Interviewer: The target is a UspA domain-containing protein from Halobacteria, with this sequence: MADLLERVVVPVASEDDAETSARALARQSYGEAVFVHVVEKAGGAPDKAGVEQRELEAEEMFEAARAVLGDVETDIYYGTDVVETIFDAAEDVDASAVVVVPRGGNRLVQMVTGDVALRLVTRNDRPVVVLPADEDGEDSEDVT

The starting minibinder is: NYLIFIGKSTDPELKKLLLKKLAEAFKDEKDIDEIVINIKNLKTEDDVKKYVEEIVKEYKKRKQ

Designer: Every structure and outcome here is a model's prediction, untested by experiment.

Interviewer: What does the binder mutation Glu34Gln do?

Designer: Computed binding stays about level, so the start remains the running best. This loop glutamate only grazes target Met1, and the neutral glutamine finds no lasting partner. Some packing elsewhere is lost, apparently at little cost.

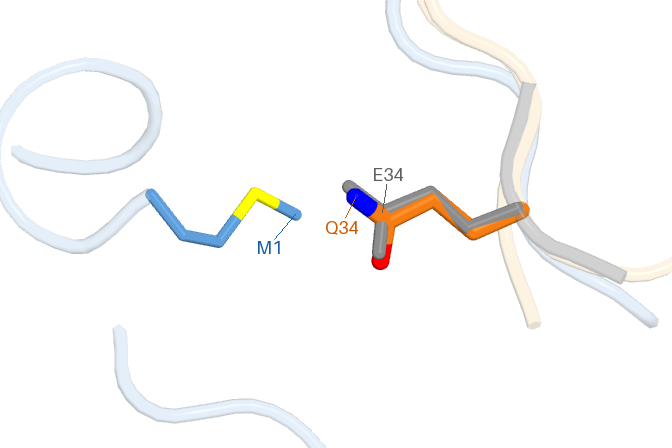
Glu34Gln is shown near target Met1, with the old side chain gray, the new one orange and the target blue. Only one of the repeated predictions is pictured each time, with dashes for its possible hydrogen bonds; a bond that most other predictions lack is treated as absent in the text.

Interviewer: And Asp31Arg?

Designer: The calculation has no real preference, and the mutation is left behind. The loop aspartate has no stable contact, whereas arginine lies against target Glu138. The charges are complementary, but binder Phe5 also loses its packing against target Leu108.

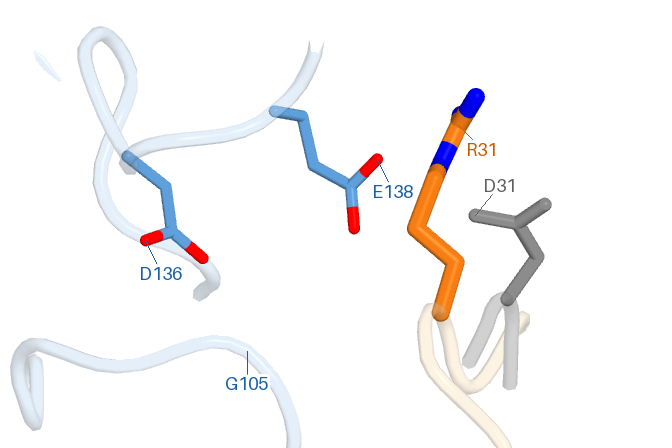
Asp31Arg is shown with target Gly105, Asp136 and Glu138.

Interviewer: What about Glu34Tyr?

Designer: Computed binding goes down. Glutamate makes only a glancing contact with target Met1, yet with tyrosine the binder cannot be placed reliably. Since glutamine is tolerated, the bulky ring is a likelier cause than the missing charge.

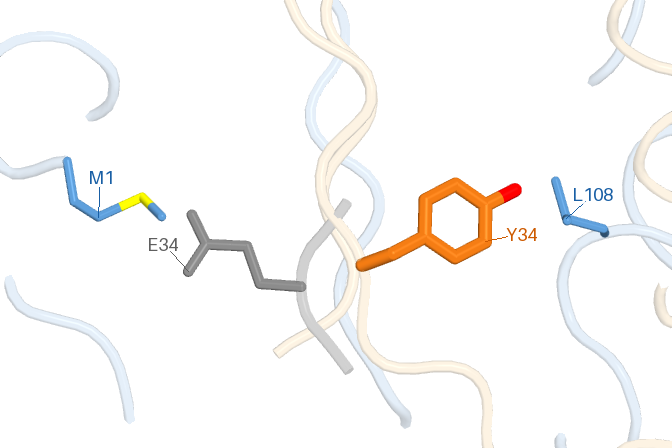
Glu34Tyr is shown with target Met1 and Leu108.

Interviewer: How does Leu3Ile fare, in the binder's first strand?

Designer: It is favored by the calculation and becomes the running best. Both residues nestle against target Arg107, Leu108 and Val130, with a hydrogen bond between their backbone and that of Val130. Binder Phe5 and Leu22 lose contact with target Leu108, so the contacts don't explain the gain. Isoleucine branches close to the backbone, which may suit a strand.

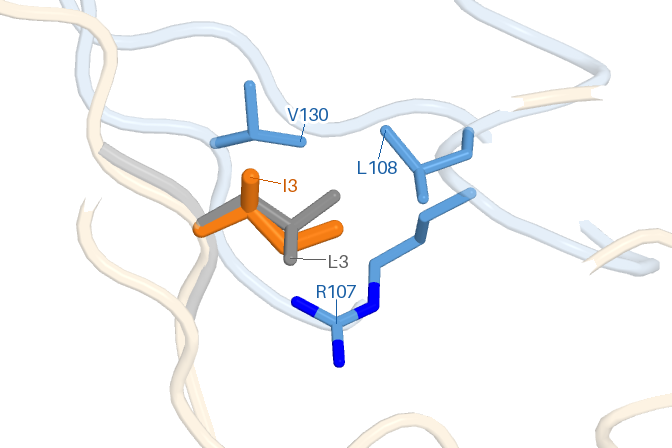
Leu3Ile is shown with target Arg107, Leu108 and Val130.

Interviewer: What happens with Lys20Tyr, in the first helix?

Designer: Computed binding goes up, and Tyr20 joins Ile3 in the running best. Lysine just brushes target Val112, while tyrosine rests against it. The broad ring probably covers that hydrophobic side chain better. Elsewhere, binder Ile6 gains packing with target Pro127, and binder Lys15 a hydrogen bond to the backbone of target Val121.

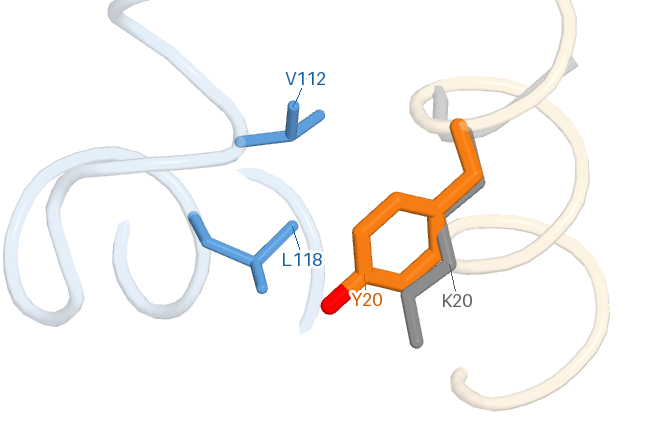
Lys20Tyr is shown with target Val112 and Leu118.

Interviewer: And Tyr2Pro?

Designer: The calculation favors this mutant, making it the running best. In the loop before the strand, tyrosine leans on target Met1 and Leu131. Proline instead lightly touches target Arg107 and the stretch from Val129 to Pro132, and its rigid ring may steady the entry to the strand. Further along, binder Ser9 gains a hydrogen bond to target Asp125, while binder Lys8 stops packing there.

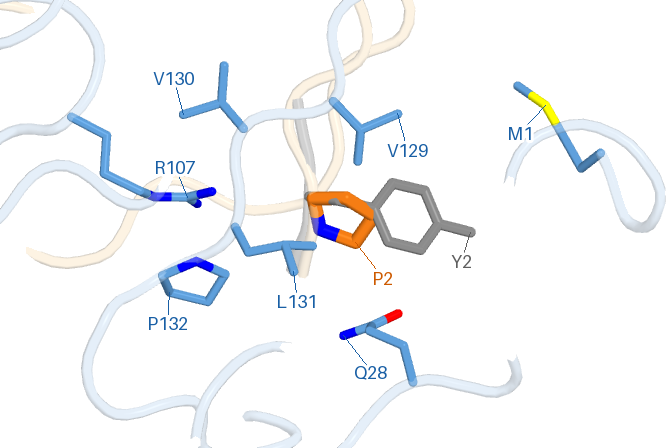
Tyr2Pro is shown with target Met1, Gln28, Arg107 and Val129 through Pro132.

Interviewer: What about Pro2Glu together with Ala23Met?

Designer: Computed binding drops sharply, and no dependable pose emerges. Proline's light contacts are at stake, as is the fit of binder Ala23, in the helix, against target Val109 and Val112. Glutamate could loosen the loop or methionine could crowd the valines, but their effects can't be separated.

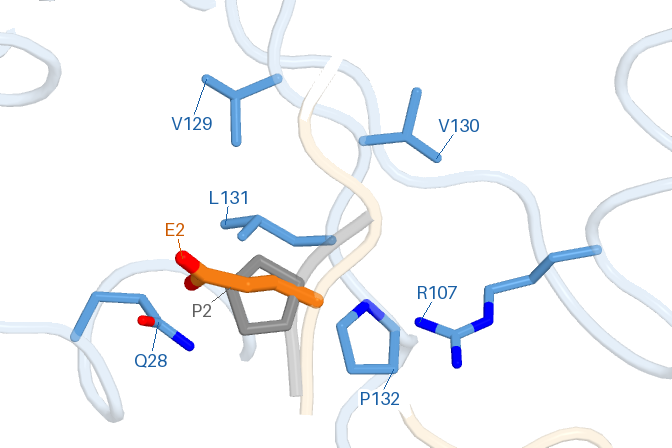
Pro2Glu is shown with target Gln28, Arg107 and Val129 through Pro132.

Interviewer: How do Asn1Asp and Lys8Asn do as a pair?

Designer: They are strongly disfavored. Binder Asn1 has backbone hydrogen bonds with target Arg107 and Glu135, whereas aspartate merely skims target Arg107 and Pro132. Strand position 8 trades a faint contact with target Asp125 for a backbone hydrogen bond with target Asn124, and binder Ser9 loses its bonds to Asp125. The losses may outweigh the gain, though neither mutation can be singled out.

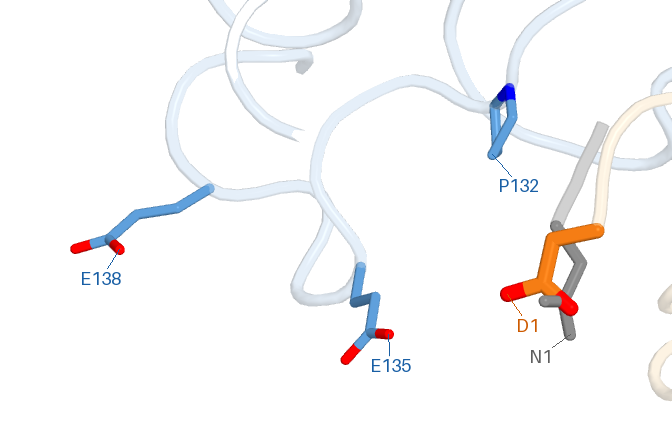
Asn1Asp is shown with target Pro132, Glu135 and Glu138.

Interviewer: What does Ile3Phe give?

Designer: A large fall in computed binding. Isoleucine fits against target Arg107 and Leu108 while its backbone pairs with target Val130. With phenylalanine, the model cannot settle on a bound arrangement, perhaps because the ring is too large to let the strands meet.

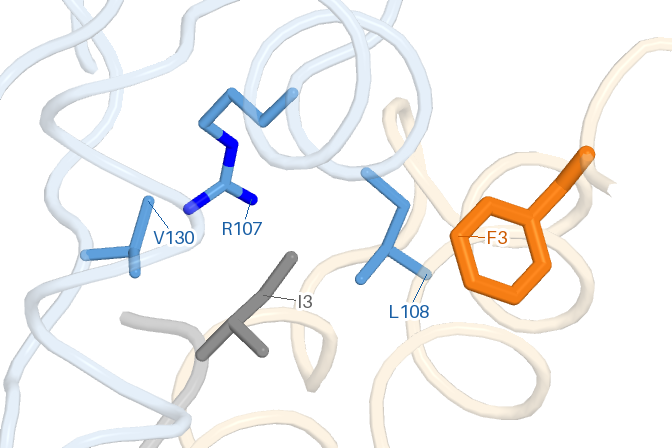
Ile3Phe is laid onto the earlier design's pose, with target Arg107, Leu108 and Val130.

Interviewer: And Asn1Ile with Lys8Ile?

Designer: The calculation heavily disfavors them. Binder Ile1 packs against target Arg27 in place of asparagine's backbone hydrogen bonds, and binder Ile8 presses on target Asp125 and Arg126, where lysine hardly reaches. Binder Ser9 loses its bonds to Asp125, and binder Lys16 leaves target Leu118. The new packing seems a poor exchange in these charged surroundings.

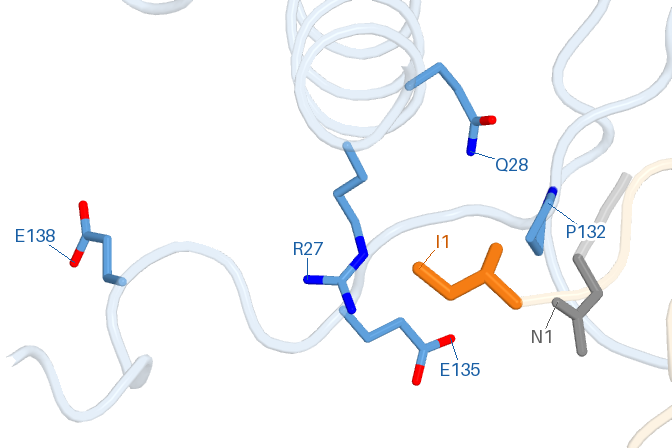
Asn1Ile is shown with target Arg27, Gln28, Pro132, Glu135 and Glu138.

Interviewer: What happens with Ile3Trp?

Designer: Computed binding goes far down. Isoleucine's packing and strand pairing give way to an uncertain pose. Leucine and isoleucine both fit while both aromatic replacements fail, which suggests limited room here.

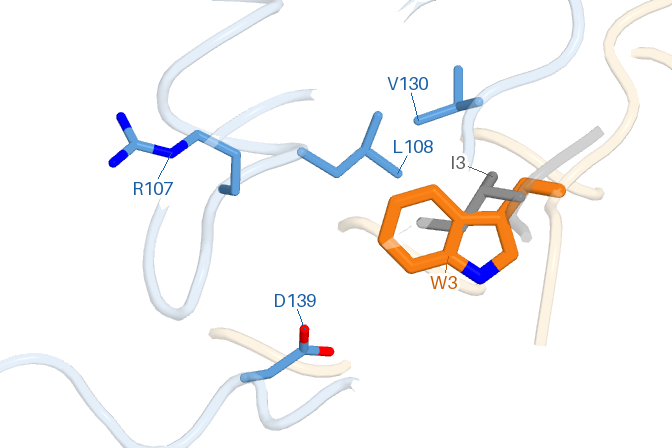
Ile3Trp is shown with target Arg107, Leu108, Val130 and Asp139.

Interviewer: How about Lys27Tyr?

Designer: It is disfavored by a wide margin. This lysine, in the loop after the first helix, makes a backbone hydrogen bond with target Asn106, and the mutant has no trustworthy pose. A backbone bond alone doesn't explain a side-chain preference, though tyrosine might reshape the loop.

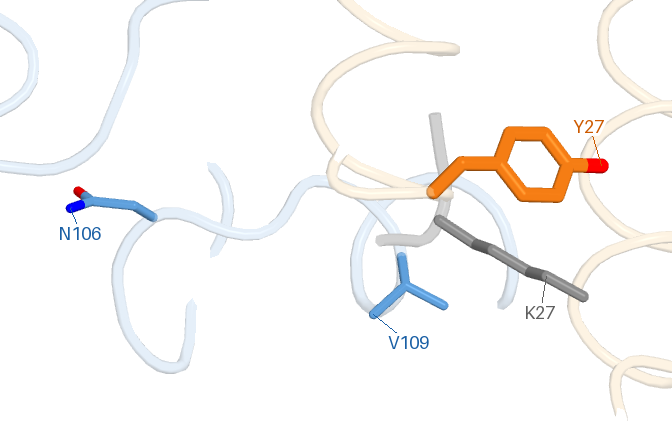
Lys27Tyr is shown with target Asn106 and Val109.

Interviewer: And Asn1Tyr plus Glu29Asn?

Designer: Computed binding falls steeply. Both loop positions keep a backbone hydrogen bond, position 1 with target Arg107 and position 29 with target Asn106. However, position 1 loses its bond with target Glu135, and binder Ser9 loses one to target Asp125. Such modest changes hardly account for so large a drop.

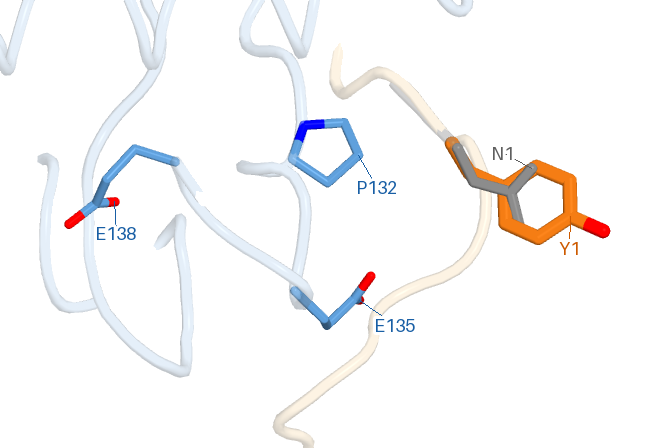
Asn1Tyr is shown with target Pro132, Glu135 and Glu138.

Interviewer: What do Ser9Asn and Pro12Glu do together?

Designer: Computed binding rises, and both enter the running best. At the start of the binder's first helix, proline scarcely meets target Thr122 and Arg123, whereas glutamate packs against the threonine and forms a salt bridge with the arginine. In the preceding loop, asparagine only grazes target Asp125, giving up serine's hydrogen bonds, so those appear dispensable here. The charge pairing is a plausible reason for the gain, but neither mutation appears alone.

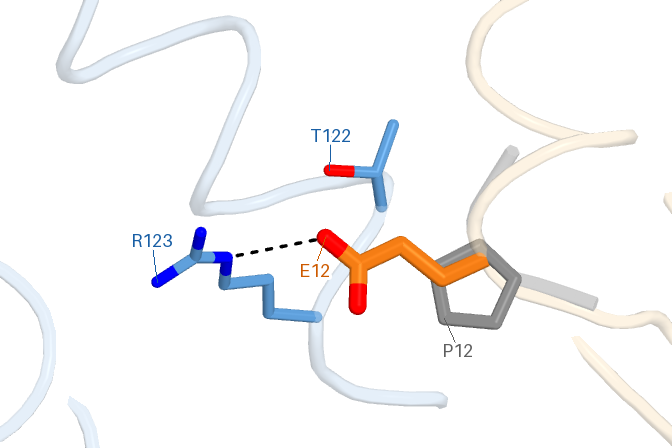
Pro12Glu is shown with target Thr122 and Arg123.

Interviewer: What about Asp31Glu with Glu53Lys?

Designer: That mutant is strongly disfavored by the calculation. Neither position, one in a loop and one in the second helix, holds a contact with the target before or after. Binder Ala23 gains packing with target Leu108, but binder Lys15 loses its hydrogen bonds to the backbones of target Val121 and Asn124. The effect seems indirect, and its cause is unclear.

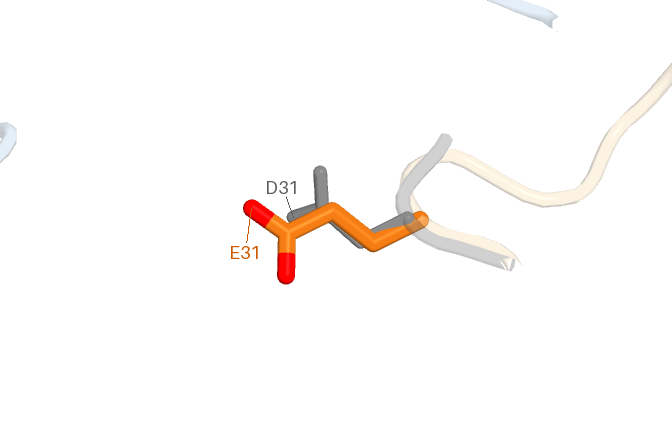
Asp31Glu is shown with no target residue near enough to draw.

Interviewer: And Gly7Asn with Leu19Gln?

Designer: Computed binding goes down greatly, with no convincing placement of the binder. Its strand residue Gly7 only brushes target Asp125, while its helix residue Leu19 sits against target Leu118 and Val121. Polar glutamine may suit that hydrophobic patch poorly, or asparagine may not fit where glycine does.

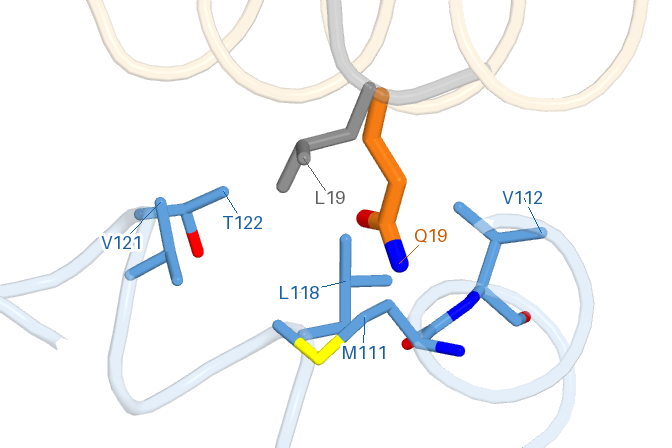
Leu19Gln is laid onto the earlier design's pose, with target Met111, Val112, Leu118, Val121 and Thr122.

Interviewer: Which design comes out best overall?

Designer: The one carrying Tyr2Pro, Leu3Ile, Ser9Asn, Pro12Glu and Lys20Tyr. Its computed binding is far above the start's, and its interface is predicted with confidence. Its sequence is: NPIIFIGKNTDEELKKLLLYKLAEAFKDEKDIDEIVINIKNLKTEDDVKKYVEEIVKEYKKRKQ

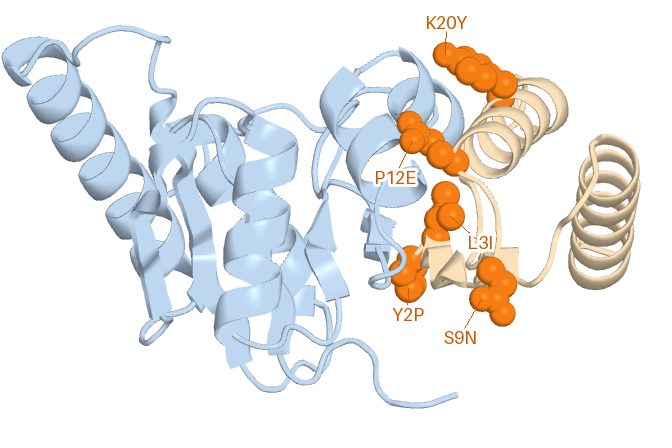
The whole complex is shown with the target pale blue, the binder pale orange and side chains that differ from the start as orange spheres.

Interviewer: So what does this target want from a binder?

Designer: The predictions favor a hydrophobic strand, entered through proline, with the backbones of binder Ile3 and Phe5 pairing with target Val130 and Val128. Position 3 does best with a compact, branched side chain.

Beside it, they favor a helix that covers the target's hydrophobic surface: binder Leu19 on target Leu118 and Val121, aromatic Tyr20 on target Val112, and small Ala23 on target Val109 and Val112. Binder Phe26 and Ile32 cover target Leu108.

Polar contacts complete the modelled interface. Acidic Glu12 and basic Lys15 on the binder pair with target Arg123 and Asp125, respectively, and the binder's loops make backbone hydrogen bonds with target Asn106 and Arg107.

The predictions argue against aromatic rings at binder position 3 and tyrosine at 27 or 34. Replacing binder Asn1, enlarging Ala23, making Leu19 polar or reversing the charge of Glu53 also looks risky, though that evidence comes only from paired mutations.